# Fitting an antibody to YoeB

The starting design is an antibody Fv whose heavy chain (HC) and light chain (LC) sit against strands and loops of YoeB, a putative bacterial mRNA interferase. Every structure and binding outcome here is computed, with no measurement behind it.

Target sequence: MTFETKSVLSKNTKKRSKAKIQRDSVFQPEFKGDLKYWVETDRKTTLRILQLIESIMRDPFQGIGKPQPLKFLGSGVWSRRITQEHRLVYVVAHDRIDFVQARYHY

Starting design: VH: QVQLVQSGAEVKKPGASVKVSCKASGYTFLVDSFHWVRQAPGQGLEWMGRIARFNGDAKYAPRLQDRVTMTRDTSTSTVYMELSSLRSEDTAVYYCARLDTRPHLYWGQGTTVTVSS VL: DVVMTQSPLSLPVTLGQPASISCKSSQSLVDDFGNTFLNWFQQRPGQSPRRLIYEASNRASGVPDRFSGSGSGTDFTLKISRVEAEDVGVYYCMQNIDTTLTFGQGTRLEIK

Predicted starting complex, target first:
Amino acid sequence: MTFETKSVLSKNTKKRSKAKIQRDSVFQPEFKGDLKYWVETDRKTTLRILQLIESIMRDPFQGIGKPQPLKFLGSGVWSRRITQEHRLVYVVAHDRIDFVQARYHY
Amino acid sequence: QVQLVQSGAEVKKPGASVKVSCKASGYTFLVDSFHWVRQAPGQGLEWMGRIARFNGDAKYAPRLQDRVTMTRDTSTSTVYMELSSLRSEDTAVYYCARLDTRPHLYWGQGTTVTVSS
Amino acid sequence: DVVMTQSPLSLPVTLGQPASISCKSSQSLVDDFGNTFLNWFQQRPGQSPRRLIYEASNRASGVPDRFSGSGSGTDFTLKISRVEAEDVGVYYCMQNIDTTLTFGQGTRLEIK
């Protein structure tokens, strides 16, 4: 059964071509708490946040919500506008994006 | 509320090292940095450096970069500042602080380090 | 490095009178998005500093409305409309436009 999993298809043709590096999404505890807050209080804002997450995972540097690098907080720290008062803050690395805040403004 | 509690006062001889700790409680915002700022007697505030809580990246003031090291322990919410090759002019109160643009700024209570022969 | 220059360095003031402190930076403290990275701190004798003003003009929570900040670019001012005895201390401006910080030299406010 199991050992026949030798992948005849794992040949070199698995093409280490220059494919775009996909990133994992990581939801930090504070971000999950902020999301729970919005789920409990404001459905429209919750849907906006989900839309922003989708945009960020597609391209962390461009898209909806006026992407801004927050250089004063360090390398790879970015924001998207949820509303006038609230920002989604995330940290971009080569292999992952950490979602750290979805409430309040920096 | 975030509270920053620092280790106690130290008396050191020239050439020694000192390591000051800063423990945060109530702290939940991961992208903030811990800054270290010192103040010699009767003098102004001097920025020493920062360490990012999220990933441990550190940046030091150029005047101090050969002698200062900042580290963190995420399991205890504690950051450390170590200053080596101490001189009498390093006598100061050492503060840890959160000095980002969020509306709330927090300072530790300060740690007096006295360097004397 | 961004140099922060305060004036005056010593400021004797009569109780109830206004006070004004200037801070100048060697570079603009406004980023490409219009944010201003200038803060004011108060340090009372024997205490840790506390924030008075962030982003040039916003009072921090719990700061009396007699404190106000103004300015943009490289020139900034902290004003106290009516000095009270509890205002004695040293006032610092600070820039935080990137991950490095610099402070002004401090202005010692005293009641004369």
């Amino acid at each position: 059964m199991t050992f026949e999993t030798k992948s005849v298809l794992s040949k070199n043709t698995k093409k280490r071509s220059k494919a775009k590096i996909q990133r994992d999404s990581v939801f930090q505890p504070e971000f999950k708490g902020d999301l729970k807050y919005w789920v409990e209080t404001d459905r429209k804002t919750t849907l906006r946040i989900l839309q922003l997450i989708e945009s960020i995972m597609r391209d962390p540097f461009q898209g909806i919500g006026k992407p801004q690098p927050l250089k004063f907080l360090g390398s790879g720290v970015w924001s998207r506008r949820i509303t006038q008062e609230h920002r989604l803050v995330y940290v971009v690395a080569h292999d992952r994006i950490d979602f750290v805040q979805a409430r309040y403004h920096y | 509320q975030v509270q920053l509690v620092q280790s106690g006062a130290e008396v050191k001889k020239p050439g020694a090292s000192v390591k000051v700790s800063c423990k945060a409680s109530g702290y939940t915002f991961l992208v903030d940095s811990f800054h270290w700022v010192r103040q010699a007697p009767g003098q102004g505030l001097e920025w020493m450096g920062r360490i990012a809580r999220f990933n441990g990246d550190a940046k030091y003031a150029p005047r101090l970069q050969d002698r200062v090291t900042m580290t963190r322990d995420t399991s205890t919410s504690t950051v450390y500042m170590e200053l080596s090759s101490l001189r009498s002019e390093d006598t100061a109160v050492y503060y840890c602080a959160r000095l980002d643009t969020r509306p709330h700024l927090y300072w530790g209570q300060g740690t007096t380090v006295t360097v004397s022969s | 490095d961004v140099v922060m220059t305060q004036s005056p360095l010593s400021l004797p003031v009569t109780l109830g009178q206004p006070a004004s402190i200037s801070c100048k930076s060697s570079q603009s403290l406004v980023d490409d998005f219009g944010n201003t990275f200038l803060n004011w701190f108060q340090q009372r004798p024997g205490q840790s500093p506390r924030r008075l003003i962030y982003e040039a003009s916003n009072r921090a929570s719990g700061v009396p409305d007699r404190f106000s900040g103004s300015g943009s670019g490289t020139d900034f001012t902290l004003k106290i409309s009516r000095v009270e005895a509890e205002d004695v201390g040293v006032y610092y401006c600070m820039q935080n436009i990137d991950t490095t910080l610099t402070f002004g030299q401090g202005t010692r406010l005293e009641i004369k």

Numbering is sequential along each chain, not by an antibody scheme. Binder residues carry HC or LC; all others belong to YoeB.

In the first HC binding loop, HC Phe29 rests on Gln101, HC Leu30 on Gln28, and HC Val31 on Leu73, Val89 and Val100. In the second, HC Phe54 covers Val91 and Asp98. In the third, HC Asp100 meets Leu73 and HC Arg102 meets Tyr106. LC Phe33 lies against Gln68 and Pro69, and LC Phe37 against Phe72.

## Aromatic contacts at Val91 and Phe72

Q: Does leucine in place of HC Phe54 reduce affinity for YoeB?

A: No, predicted affinity stays about the same. Leucine keeps the Val91 contact and trades Asp98 for Gln28 and Val100, suggesting that a sizeable aliphatic group can stand in for the ring. The starting design remains the current lead.

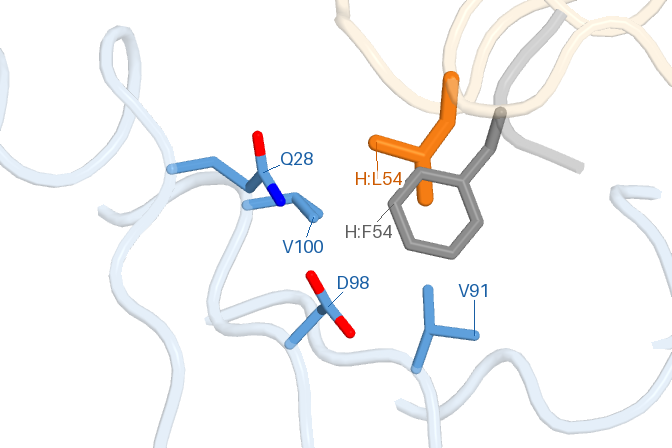
Leucine (orange) in place of HC Phe54 (gray), with the target's Gln28, Val91, Asp98 and Val100 in blue. These views use one predicted model apiece and draw its polar contacts as dashes; the text follows the consensus of the predictions, so the two can differ.

Q: Would isoleucine in place of LC Phe37 tighten or loosen the grip?

A: Loosen it greatly, by prediction, so the mutation is dropped. The original ring lies against Phe72, an aromatic pairing that isoleucine may be unable to mimic. The variant cannot be placed reliably, however, so its contacts are unknown.

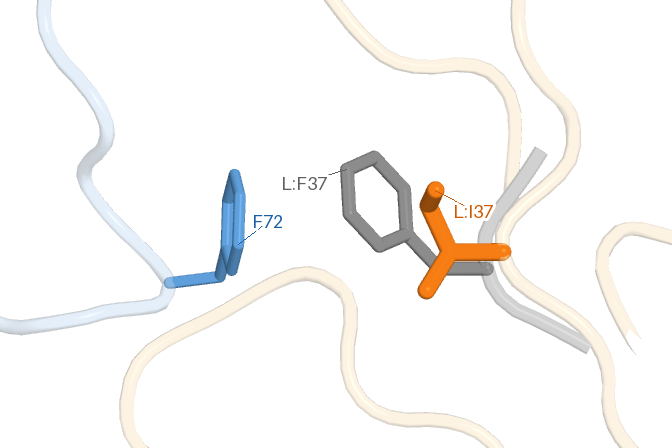
Isoleucine in place of LC Phe37 beside Phe72, with the variant overlaid on the earlier pose.

## The first HC loop

Q: Is the binder worse than the current lead with glutamate in place of HC Leu30?

A: No, it is predicted to bind about the same. The Gln28 contact disappears and the pose shifts, parting HC Phe29 from Gln101 and LC Phe33 from Gln68. New hydrogen bonds, from HC Ser33 to the Leu73 backbone and HC Thr101 to Gln101, may compensate. Leucine stays.

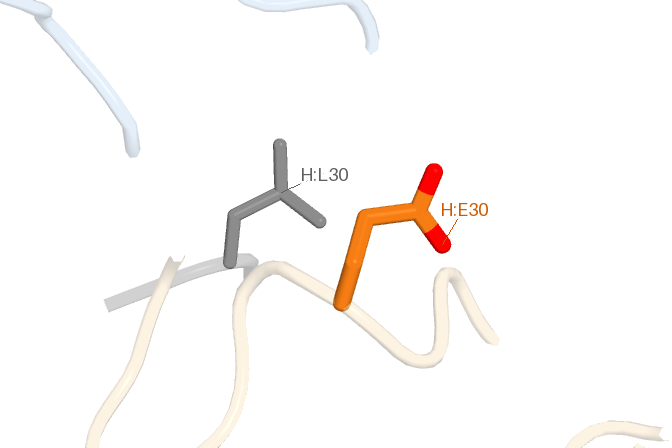
Glutamate in place of HC Leu30, with the old binder overlaid on the new pose.

Q: Evaluate valine in place of HC Thr28: better, worse or equivalent?

A: Equivalent, as modelled. Threonine only grazes Glu30 and valine finds no lasting partner, so there is probably little to lose. HC Thr101 picks up Leu73, but the current lead stands.

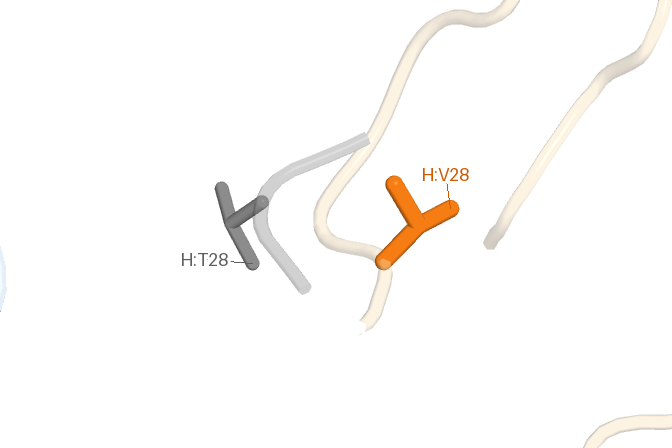
Valine in place of HC Thr28, with the old binder overlaid on the new pose.

## Around Leu73, Gln68 and Glu30

Q: True or false: phenylalanine in place of HC Ala52, with tyrosine in place of LC Phe33, strengthens binding.

A: True, predicted binding improves greatly, and this becomes the current lead. Where alanine has no steady partner, HC Phe52 reaches Leu73, Gly74 and Val77. LC Tyr33 keeps Gln68 and Pro69. HC Leu99 gains Phe72 and HC Thr101 gains Leu70 and Leu73, while HC Asp100 leaves Leu73. Burying more hydrophobic surface is a plausible cause, though neither mutation is tested alone.

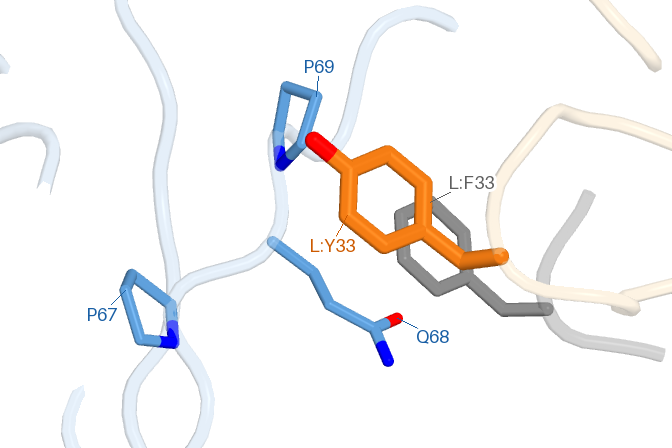
Tyrosine in place of LC Phe33, with Pro67, Gln68 and Pro69.

Q: Does serine in place of HC Phe29 reduce affinity?

A: No, it raises predicted affinity and joins the current lead. A ring resting on Gln101 gives way to a hydroxyl that hydrogen-bonds to Glu30. HC Tyr27 gains bonds to Glu30 and Gln101, and HC Leu99 reaches Leu73, although HC Arg102 loses Tyr106. The smaller residue may let the loop settle against this polar patch.

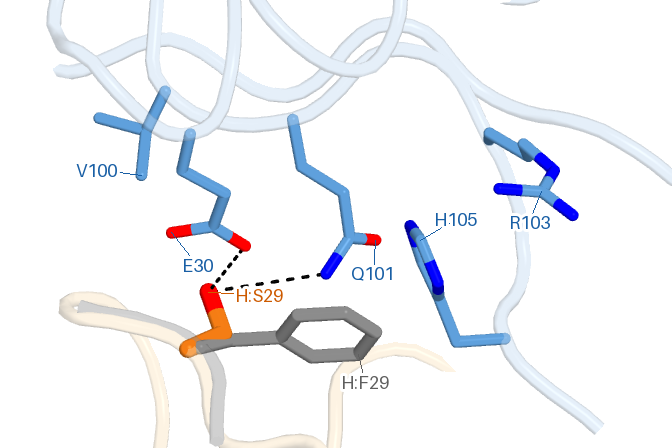
Serine in place of HC Phe29, with Glu30, Val100, Gln101, Arg103 and His105.

Q: Would leucine in place of HC Arg50, with isoleucine in place of LC Tyr33, tighten or loosen the grip?

A: Loosen it sharply, the prediction says, and neither is kept. HC Arg50 skims Leu73 and Gly74, whereas leucine skims Phe72. LC Ile33 holds Gln68 but loses Pro69, a natural partner for an aromatic ring. The pose moves, and HC Tyr27 leaves Gln101 and His105. Either mutation could be responsible.

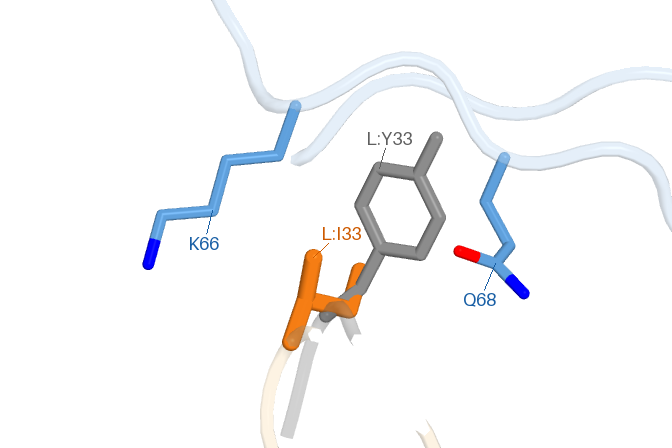
Isoleucine in place of LC Tyr33 near Lys66 and Gln68, with the old binder overlaid on the new pose.

Q: Is the binder worse than the current lead with aspartate in place of HC Ser29?

A: Yes, it is predicted to bind far worse, so serine stays. The hydrogen bond to Glu30 vanishes, as do those from HC Tyr27 to Glu30 and Gln101. Aspartate's negative charge probably repels Glu30 and unsettles the loop.

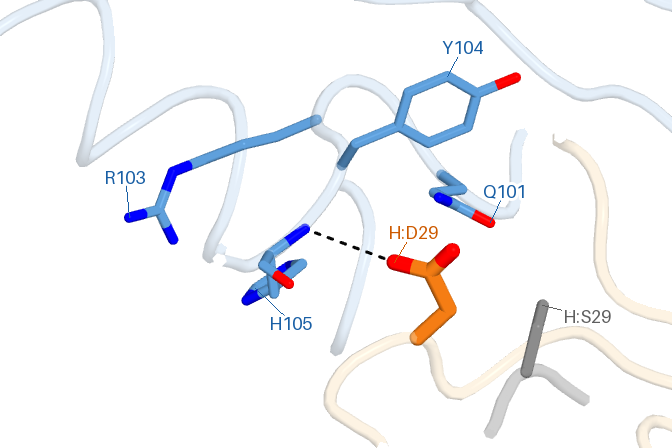
Aspartate in place of HC Ser29 near Gln101, Arg103, Tyr104 and His105, with the old binder overlaid on the new pose.

## The second and third HC loops

Q: Evaluate tyrosine in place of HC Phe52, with methionine in place of HC Arg102: better, worse or equivalent?

A: Worse, as computed, and the pair is set aside. Tyrosine keeps Leu73 and Gly74 but loses Val77. Methionine still lies against Tyr104 but lacks the hydrogen bond arginine makes to the Glu85 backbone in the current lead. HC Tyr27 and HC Ser29 lose their bonds too, while HC Val31 and HC His104 gain contacts. A hydroxyl may suit the greasy patch poorly, but this round cannot separate the mutations.

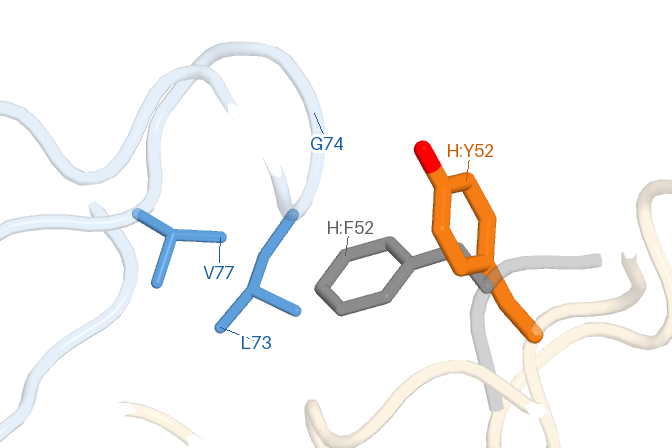
Tyrosine in place of HC Phe52, with Leu73, Gly74 and Val77.

Q: True or false: isoleucine in place of HC Leu99 strengthens binding.

A: False; predicted binding weakens, and leucine stays. Both isomers touch Phe72 and Leu73, but the pose changes. HC Ser33 and HC His35 gain hydrogen bonds to that loop's backbone, while HC Tyr27 loses Glu30 and Gln101. Branching closer to the main chain may nudge the whole binder.

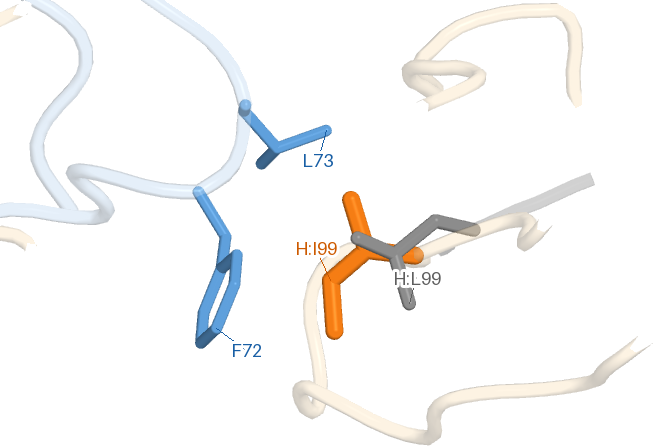
Isoleucine in place of HC Leu99, with Phe72 and Leu73.

Q: Does arginine in place of HC Phe54 reduce affinity?

A: Yes, predicted affinity falls steeply. Arginine abandons Val91 and Asp98 to hydrogen-bond with the backbone of Leu73 and Ser75. The binder shifts, taking HC Tyr27 off Gln101 and His105, and HC Val31 off Val89. The new polar bonds apparently cannot repay the lost packing, and phenylalanine remains.

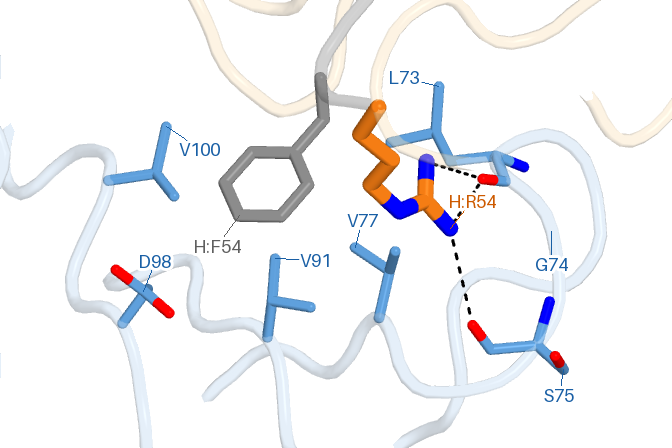
Arginine in place of HC Phe54, with target residues including Leu73, Ser75, Val91 and Asp98.

## The third LC loop

Q: Would phenylalanine in place of LC Asp98 tighten or loosen the grip?

A: Likely neither, by prediction. Aspartate only brushes Lys71 and Phe72, and the ring only brushes Phe72, so it probably buries little surface. The current lead is unchanged.

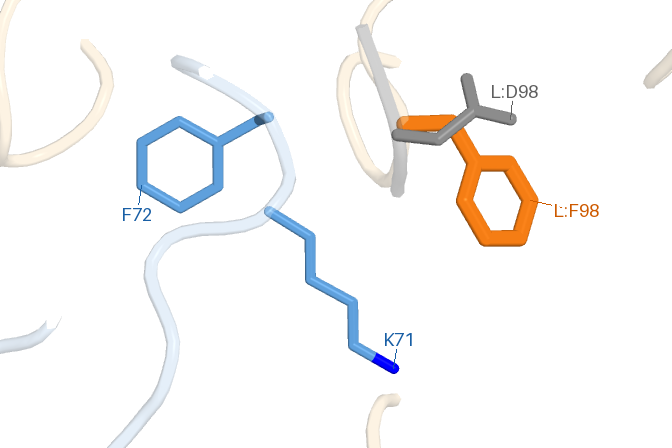
Phenylalanine in place of LC Asp98, with Lys71 and Phe72.

Q: Is the binder worse than the current lead with phenylalanine in place of LC Thr99?

A: No, modelled binding is about the same. Glancing contact with Lys71 through Gly74 narrows to Lys71 and Phe72. Hydrogen bonds from HC Asp100 to Tyr104 and HC Arg102 to the Glu85 backbone disappear without evident cost. Threonine stays.

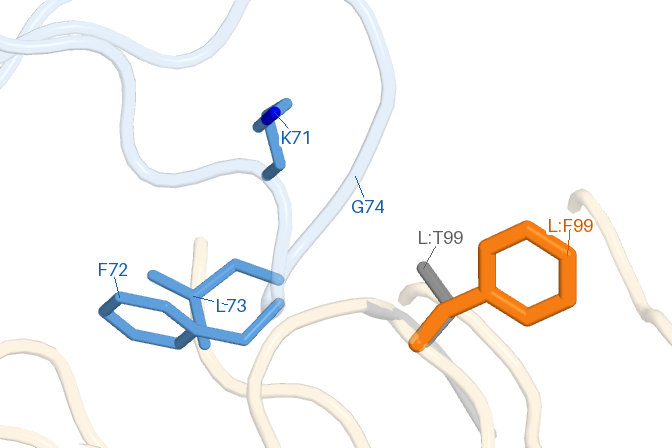
Phenylalanine in place of LC Thr99, with Lys71, Phe72, Leu73 and Gly74.

## Across the HC face

Q: Evaluate threonine in place of HC Phe54: better, worse or equivalent?

A: Much worse, as predicted, so it is dropped. Threonine loses Val91 and Asp98 and finds no stable replacement. The pose shifts, and HC Tyr27 loses its bonds to Glu30 and Gln101. Threonine seems too short and polar to cover this surface.

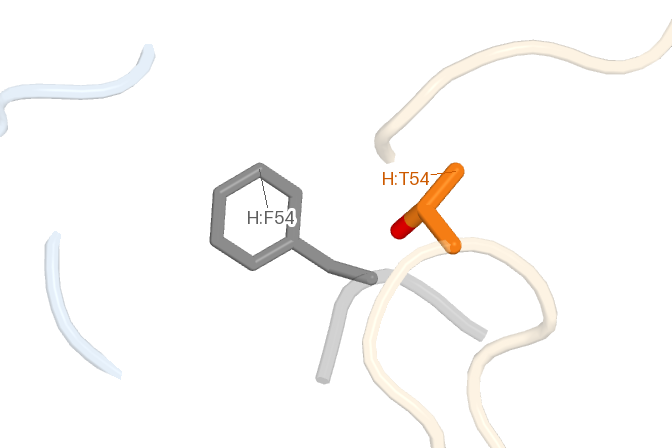
Threonine in place of HC Phe54, with the old binder overlaid on the new pose.

Q: True or false: serine in place of HC Thr28, with alanine in place of HC Pro103, strengthens binding.

A: False; predicted binding is essentially unchanged, and neither is adopted. Serine grazes Glu30 as threonine does, and alanine keeps proline's contact with Phe72. HC Val31 trades Val89 for Leu73 and Val77. HC Tyr27 and HC Ser29 lose their bonds to Glu30, which suggests those bonds are dispensable or can be offset.

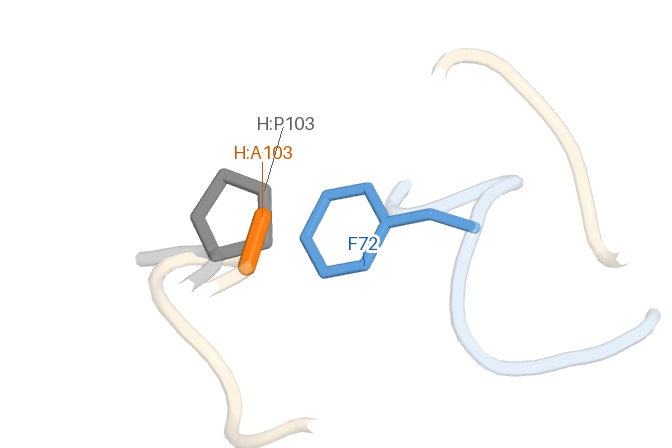
Alanine in place of HC Pro103, with Phe72.

## The whole interface

The best design carries serine in place of HC Phe29, phenylalanine in place of HC Ala52 and tyrosine in place of LC Phe33. It is predicted to bind far better than the start, with a confidently modelled interface.

Final design: VH: QVQLVQSGAEVKKPGASVKVSCKASGYTSLVDSFHWVRQAPGQGLEWMGRIFRFNGDAKYAPRLQDRVTMTRDTSTSTVYMELSSLRSEDTAVYYCARLDTRPHLYWGQGTTVTVSS VL: DVVMTQSPLSLPVTLGQPASISCKSSQSLVDDYGNTFLNWFQQRPGQSPRRLIYEASNRASGVPDRFSGSGSGTDFTLKISRVEAEDVGVYYCMQNIDTTLTFGQGTRLEIK

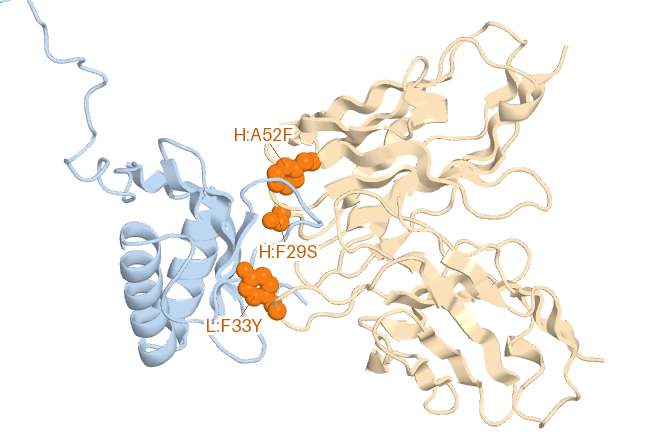
The final complex, with YoeB pale blue, the binder pale orange and the changed side chains as orange spheres.

The predictions favor hydrophobic cover for YoeB's Phe72 and Leu73 loop and the neighboring strands. That means phenylalanine at HC 52, leucine over isoleucine at HC 99, and a ring at LC 37. HC 54 calls for a sizeable nonpolar side chain, with phenylalanine or leucine far ahead of arginine or threonine. An aromatic at LC 33 seems to suit Gln68 and Pro69, though the evidence there, as at HC 52, comes from paired mutations.

Near Glu30, they favor small, neutral serine at HC 29 and disfavor a negative charge at that position. The hydrogen bond from HC Tyr27 to Gln101 looks worth protecting: once it forms, every variant predicted to be weaker loses it. Little is expected from adding rings at LC 98 or LC 99, where side chains scarcely reach the target.